# A minibinder against a NUDIX domain-containing protein

The starting design is an 86-residue minibinder that lays a strand and a helix against a NUDIX domain-containing protein from Paenibacillus paeoniae. Nothing here was measured: all structures and effects on binding are a model's predictions.

Target sequence: MFRRIAIHIFFDRWRIFLNPKIMKVVAYITRTVPGNPESIQLLVNVHTDLPEAGIQVPAGTIEAGETAEVAVIREVYEETGLNEATIIAKITEYDYFYEPRKEIHQRNVFLLSLNEKPKDEWETTEVTPSGHIIKLRHYWIDINSEIELAVGQGDFIHVIESLVNNE

Starting design: GSRLLDAKDFNVGDLSFRLELWEEEEPDGSLPDVVDLKVSRGGKTLTYVVTFEGEEPDPSFDEAYEIMKELMKDYADFFSEQLDAL

Backbone model:
Amino acid sequence: MFRRIAIHIFFDRWRIFLNPKIMKVVAYITRTVPGNPESIQLLVNVHTDLPEAGIQVPAGTIEAGETAEVAVIREVYEETGLNEATIIAKITEYDYFYEPRKEIHQRNVFLLSLNEKPKDEWETTEVTPSGHIIKLRHYWIDINSEIELAVGQGDFIHVIESLVNNE
Amino acid sequence: GSRLLDAKDFNVGDLSFRLELWEEEEPDGSLPDVVDLKVSRGGKTLTYVVTFEGEEPDPSFDEAYEIMKELMKDYADFFSEQLDAL
């Protein structure tokens, strides 16, 4: 099994940590409710067979030779089946400490919109890097809901409304 | 957002190391300095975030560079194995 390993070094008066940095994309895919442009919804997913993974948004690792913009479109298609998503803005990039693997994930967060009206709910399957098949159920939540996303994926939801309205 | 402020390079054997100083925005709006270490060989690259914990003050970027240049001599085999696994 391939695994990047964090290093802890004692030197002089310091403890020095080297944590692997993994480049990631995070997709905030939004829609407005027809007839109610003030109601903005965010596409989320759950692993139907692994509920402890929590509620998430499309996300994944940027591959070698791939830009973040290409990666986010690819991950959206792979996870949701949507190929009509358009990048509206790159919201930010920030580091997230992923404690289970002692990794730093540099998350490149994008706001996307859809050129078509998708279903209110649907399922897809995804093959993980280890070859496991997972089932995802996709649905929409209001961006002002109190629903908490897994692993801090919702940390920048608060900026969506201003970006959509100023477009 | 992030902004590269400085960078310094060194080698250990056939491994190329680069220490980078970044200014990075956190979700709370703060702009801490972050130090990255990149290690490369044969077109393959691994990146690590370097954190110093201990008595204040933290090392300057130039001090961190000299510390890492010395310390990485002891980790060449480790990084070679990590790069080979890519």

The binder's fourth strand pairs with a target strand through backbone hydrogen bonds from T47, V49, T51 and E53 to target K21, N19, F17 and R15. The binder's helix covers a hydrophobic stretch that includes target I7, I9, F11 and W14. Its N-terminus, second strand and the following loop face target T92 to D95.

Each mutant is built from, and compared with, the best design so far, called the template.

## V50Y

Predicted affinity is far lower with V50Y. In the binder's fourth strand, valine rests against target L18. Tyrosine meets target I5 instead, the pose shifts, and helix residues M72 and Y75 lose target L18 and I7, respectively. The ring is probably too bulky for the original fit.

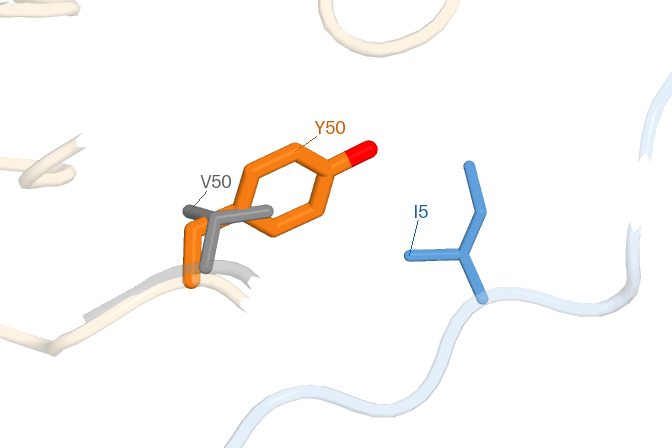
V50Y near target I5, with the old binder overlaid on the new pose, the old side chain gray, the new one orange and the target blue. These views use one predicted model apiece and draw its polar contacts as dashes; some don't hold up in repeat predictions, and the text doesn't count them.

## E24R

E24R is expected to enhance affinity. Glutamate in the binder's second strand sits near target D95, one negative charge beside another. Arginine forms a salt bridge with D95 and a hydrogen bond to target Q106, though it approaches the positive target K21. Binder E25 also gains contacts with target T92 and F156. Replacing repulsion at D95 with a favorable contact plausibly explains the gain, and this mutant becomes the template.

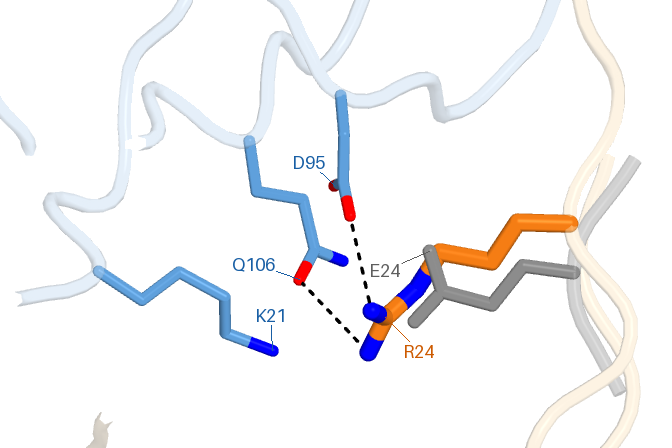
E24R with target K21, D95 and Q106.

## P27H/T47S

The P27H/T47S mutant ranks worse. The binder's loop proline touches target Y94, D155 and F156, whereas histidine keeps only F156. In the fourth strand, serine preserves the backbone hydrogen bond to target K21 but loses threonine's packing there. Hydrogen bonds to target T92 and Q106 also disappear. Both changes thin the interface, so either could be responsible.

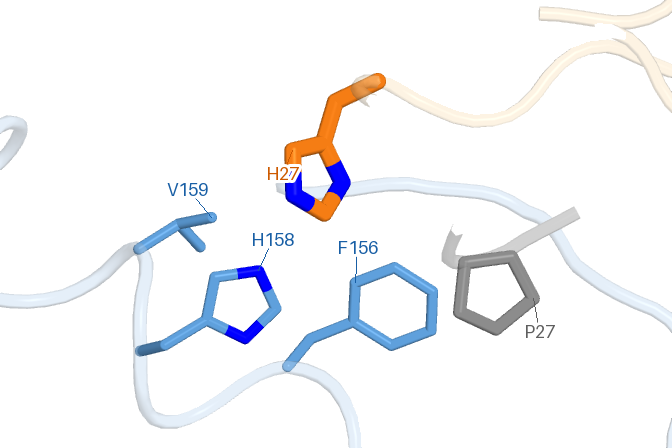
P27H beside target F156, H158 and V159, with the old binder overlaid on the new pose.

## Y48L/V50T

Y48L/V50T is expected to reduce affinity greatly. In the template's fourth strand, Y48 lies across target L18, N19 and P20, while V50 also meets L18. The mutant cannot be placed reliably on the target, so its contacts are unknown. Removing a broad ring and putting a hydroxyl near a leucine could both weaken this patch.

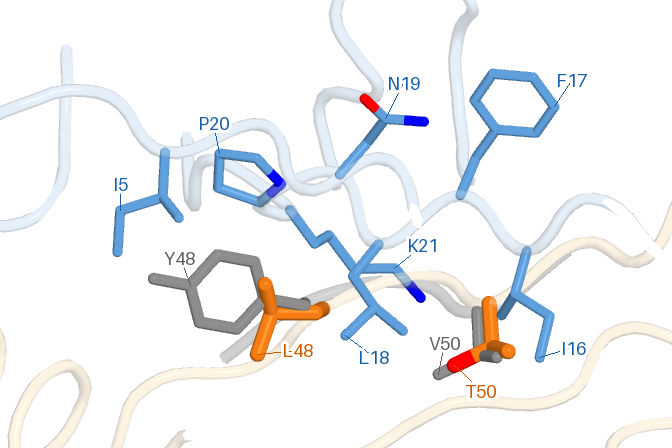
Y48L/V50T with target I5 and I16 through K21.

## R24Q

With R24Q, predicted affinity is lower. Glutamine makes no stable contact where arginine engages target D95 and Q106, and binder S2, E25 and P27 each lose an interaction too. A shorter, neutral, polar side chain seems unable to secure this region.

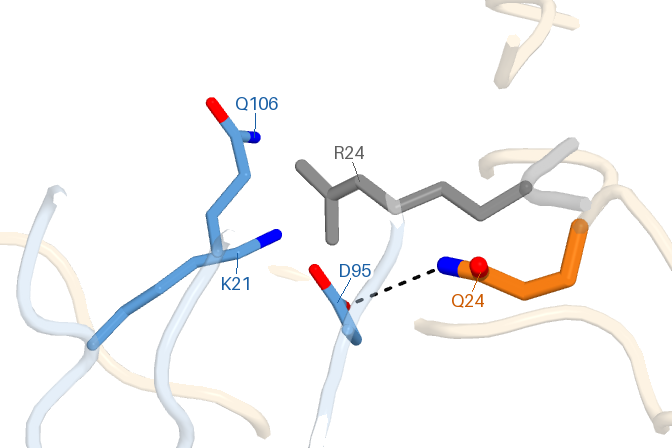
R24Q near target K21, D95 and Q106.

## R24M

R24M ranks about the same as the template, which keeps arginine. Methionine gives up the salt bridge and hydrogen bond but lies against target Y94 and D95, and it brings no positive charge near target K21. Binder G1 also regains a backbone hydrogen bond with target E93. The salt bridge thus appears dispensable if a long side chain can supply packing instead.

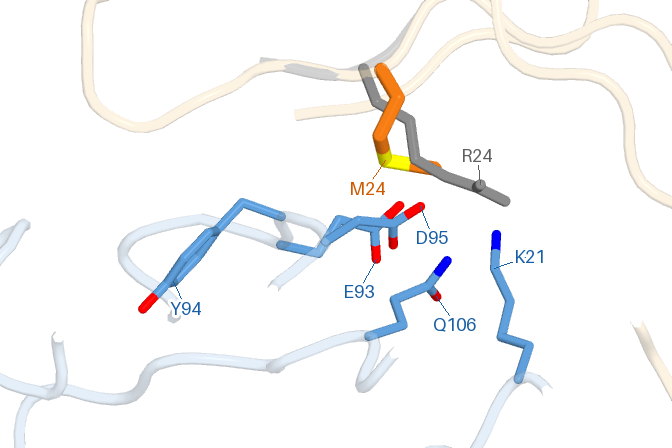
R24M among target K21, E93, Y94, D95 and Q106.

## D36E/Y48E

Predicted affinity falls with D36E/Y48E. In the binder's third strand, E36 retains the salt bridge to target K21 and adds packing. E48 trades tyrosine's contacts with target L18, N19 and P20 for a salt bridge to target R4, and hydrogen bonds to target T92 and Q106 are lost. An ion pair may be poor compensation for the ring, although the two changes are not separated.

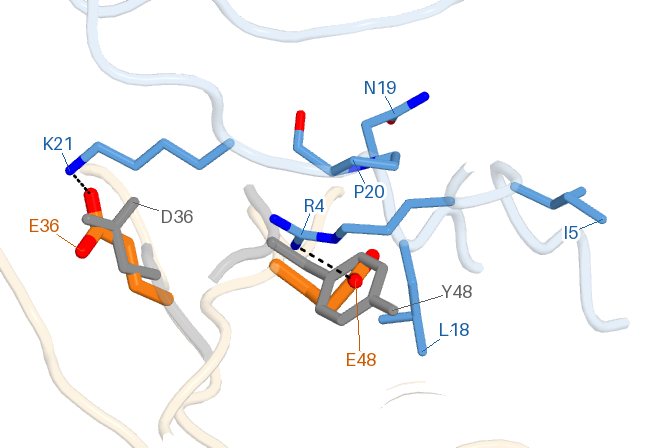
D36E/Y48E with target R4, I5 and L18 through K21.

## Y48A/L86W

Y48A/L86W ranks worse than the template. Of tyrosine's partners, alanine reaches only target L18. At the binder's C-terminus, leucine only grazes target F2 and R4, while tryptophan settles against target R3 and A64. Binder L46 and F79 lose target R4 and I7, respectively. Lost coverage at position 48 is a plausible cause, but the tryptophan may contribute.

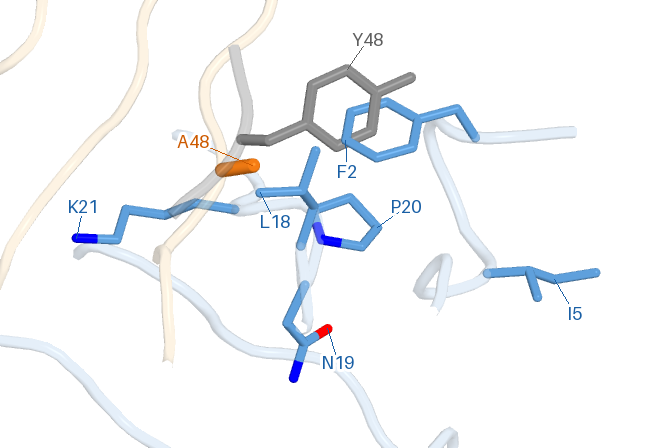
Y48A with target F2, I5 and L18 through K21.

## Y48E/Q82L

Together, Y48E/Q82L are expected to reduce affinity sharply. E48 pairs with target R4 and still touches L18 and N19, but no longer P20. In the binder's helix, L82 makes firmer contact with target F2 and R4 than glutamine does. The contacts do not explain the size of the drop. Every mutant lacking Y48 fares worse, which suggests that the ring matters, though each carries a second change.

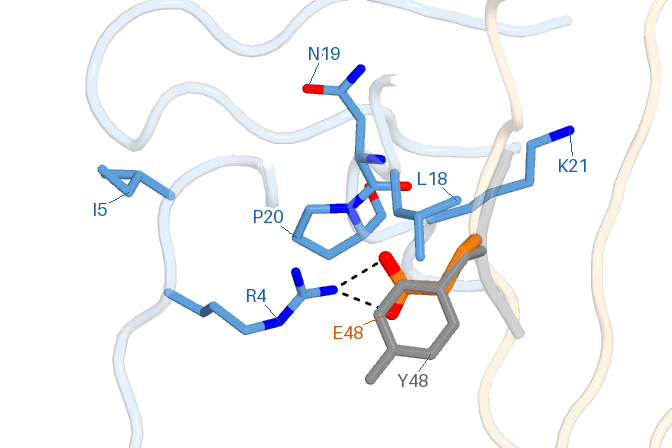
Y48E beside target R4, I5 and L18 through K21.

## E55D

E55D leaves predicted affinity essentially unchanged and is not kept. This binder loop glutamate only brushes target R13 and W14, and the shorter aspartate has no lasting contact. There is apparently little to lose here.

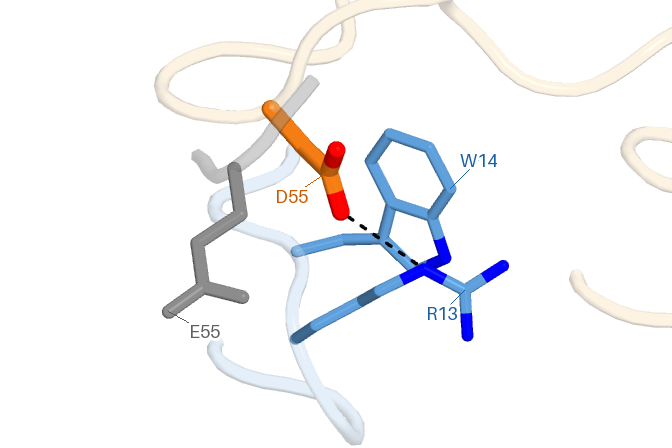
E55D near target R13 and W14.

## F78S

The F78S mutant ranks about level with the template, which stays as it is. Phenylalanine in the binder's helix touches target I7, while serine has no consistent partner. Even a large hydrophobic contact can be expendable, perhaps here because binder F79 also covers I7.

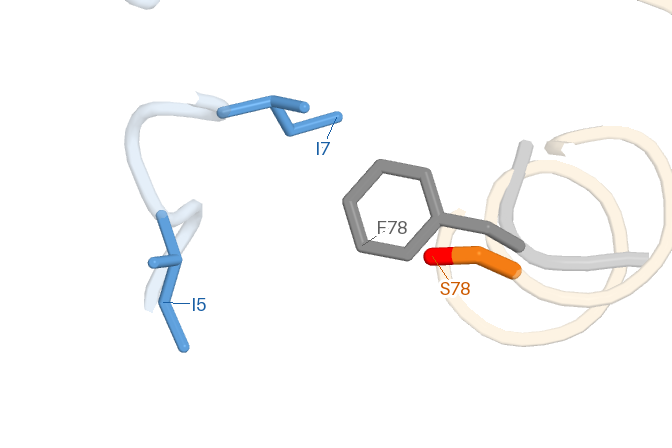
F78S with target I5 and I7.

## E26Q/E53Q

Predicted affinity is higher with E26Q/E53Q, and both changes join R24 in the template. Binder loop residue 26 skims target F156 before the change, and both D95 and F156 afterward. In the fourth strand, Q53 keeps the backbone hydrogen bond to target R15 and the contact with F17. Binder R24 and D36 gain packing against target Q106 and K21, respectively. Removing a negative charge near D95 may help, but the direct contacts change little.

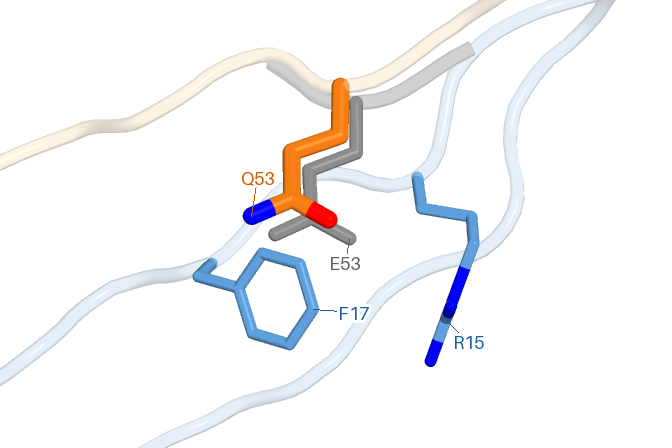
E53Q beside target R15 and F17.

## S2D

S2D is expected to reduce affinity. Serine in the binder's first strand rests against target E93, so aspartate brings two acids together. Binder R24, E25 and D36 also lose packing contacts. Repulsion is the likely cause, echoing the starting design's E24 beside target D95.

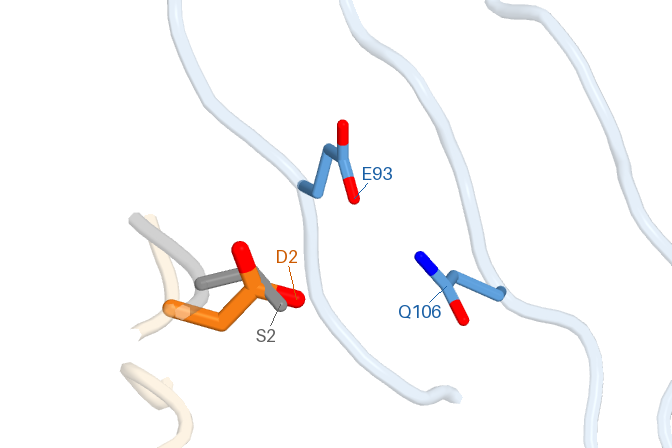
S2D near target E93 and Q106.

## E25G/V49I

E25G/V49I ranks far worse. In the binder's loop, E25 hydrogen-bonds to target T92 and leans on F156, while glycine has only glancing contact with target E93 and Y94. In the fourth strand, I49 keeps valine's backbone pairing with target N19 and its contacts with K21 and I104. The lost side chain and a looser loop seem the likelier cause, though isoleucine's extra bulk cannot be excluded.

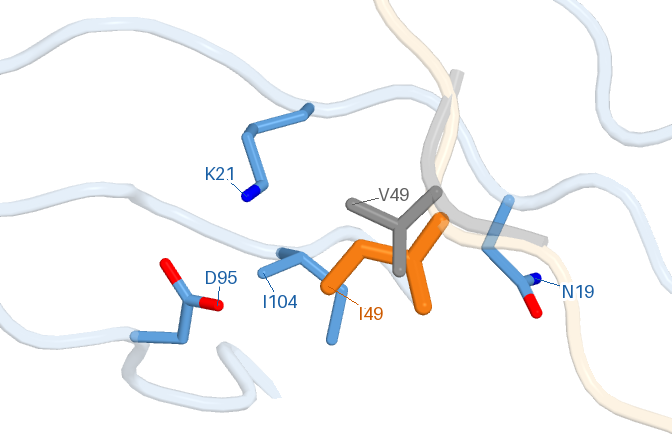
V49I among target N19, K21, D95 and I104.

## Q53E

The reversion Q53E has about the same predicted affinity, so the template retains Q53. Glutamate keeps the backbone bond to target R15 and the contact with F17, and adds a salt bridge to R15 without evident benefit. This suggests that E26Q supplies most of the gain from E26Q/E53Q.

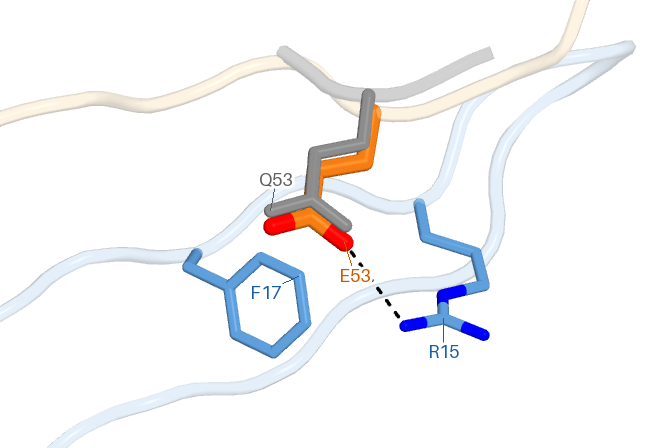
Q53E with target R15 and F17.

## R24Q/Q26E

For R24Q/Q26E, predicted affinity is much lower. Neither new side chain holds a contact, so arginine's interactions with target D95 and Q106 are gone. Binder S2, E25 and P27 also lose target E93, F156 and Y94, respectively. The drop exceeds that of R24Q alone on the earlier template, consistent with an added cost from restoring the acid at position 26.

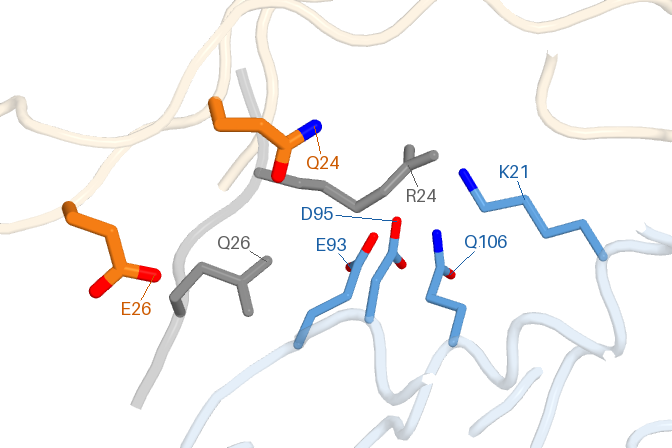
R24Q/Q26E near target K21, E93, D95 and Q106.

## The final design: E24R/E26Q/E53Q

The best design overall carries E24R/E26Q/E53Q. It ranks far better than the start, and its interface is predicted with confidence.

Final sequence: GSRLLDAKDFNVGDLSFRLELWEREQPDGSLPDVVDLKVSRGGKTLTYVVTFQGEEPDPSFDEAYEIMKELMKDYADFFSEQLDAL

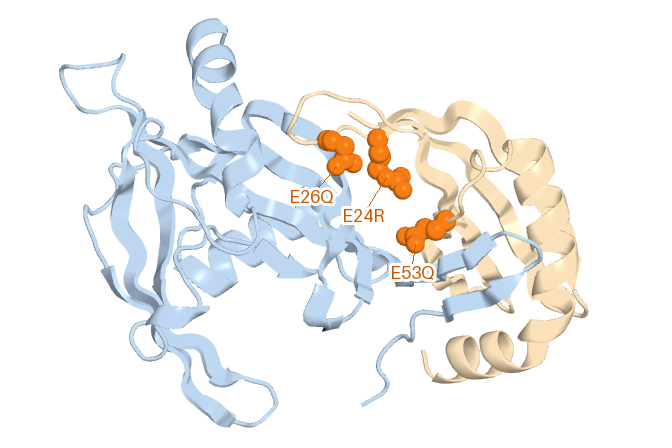
The whole final complex, with the target pale blue, the binder pale orange and the side chains changed by E24R/E26Q/E53Q as orange spheres.

## What this target wants from a binder

The predictions favor a binder whose fourth strand pairs with target R15 to K21 while its helix covers the neighboring hydrophobic residues. On that strand they favor aromatic Y48 over target L18 to P20, and a small nonpolar residue, valine, at position 50.

Facing target T92 to D95, they favor a long side chain at binder position 24 that reaches D95, either arginine or methionine, and probably neutral glutamine at 26. Binder E25 and P27 appear worth keeping for their contacts around target T92, Y94 and F156, although neither is changed alone. Binder positions 53, 55 and 78 tolerate the substitutions tried.

The predictions disfavor acids at binder positions 2 and 24, next to target E93 and D95, as well as glutamine at 24 and a bulky ring at 50. They also disfavor every design that gives up Y48, even when a new salt bridge takes its place.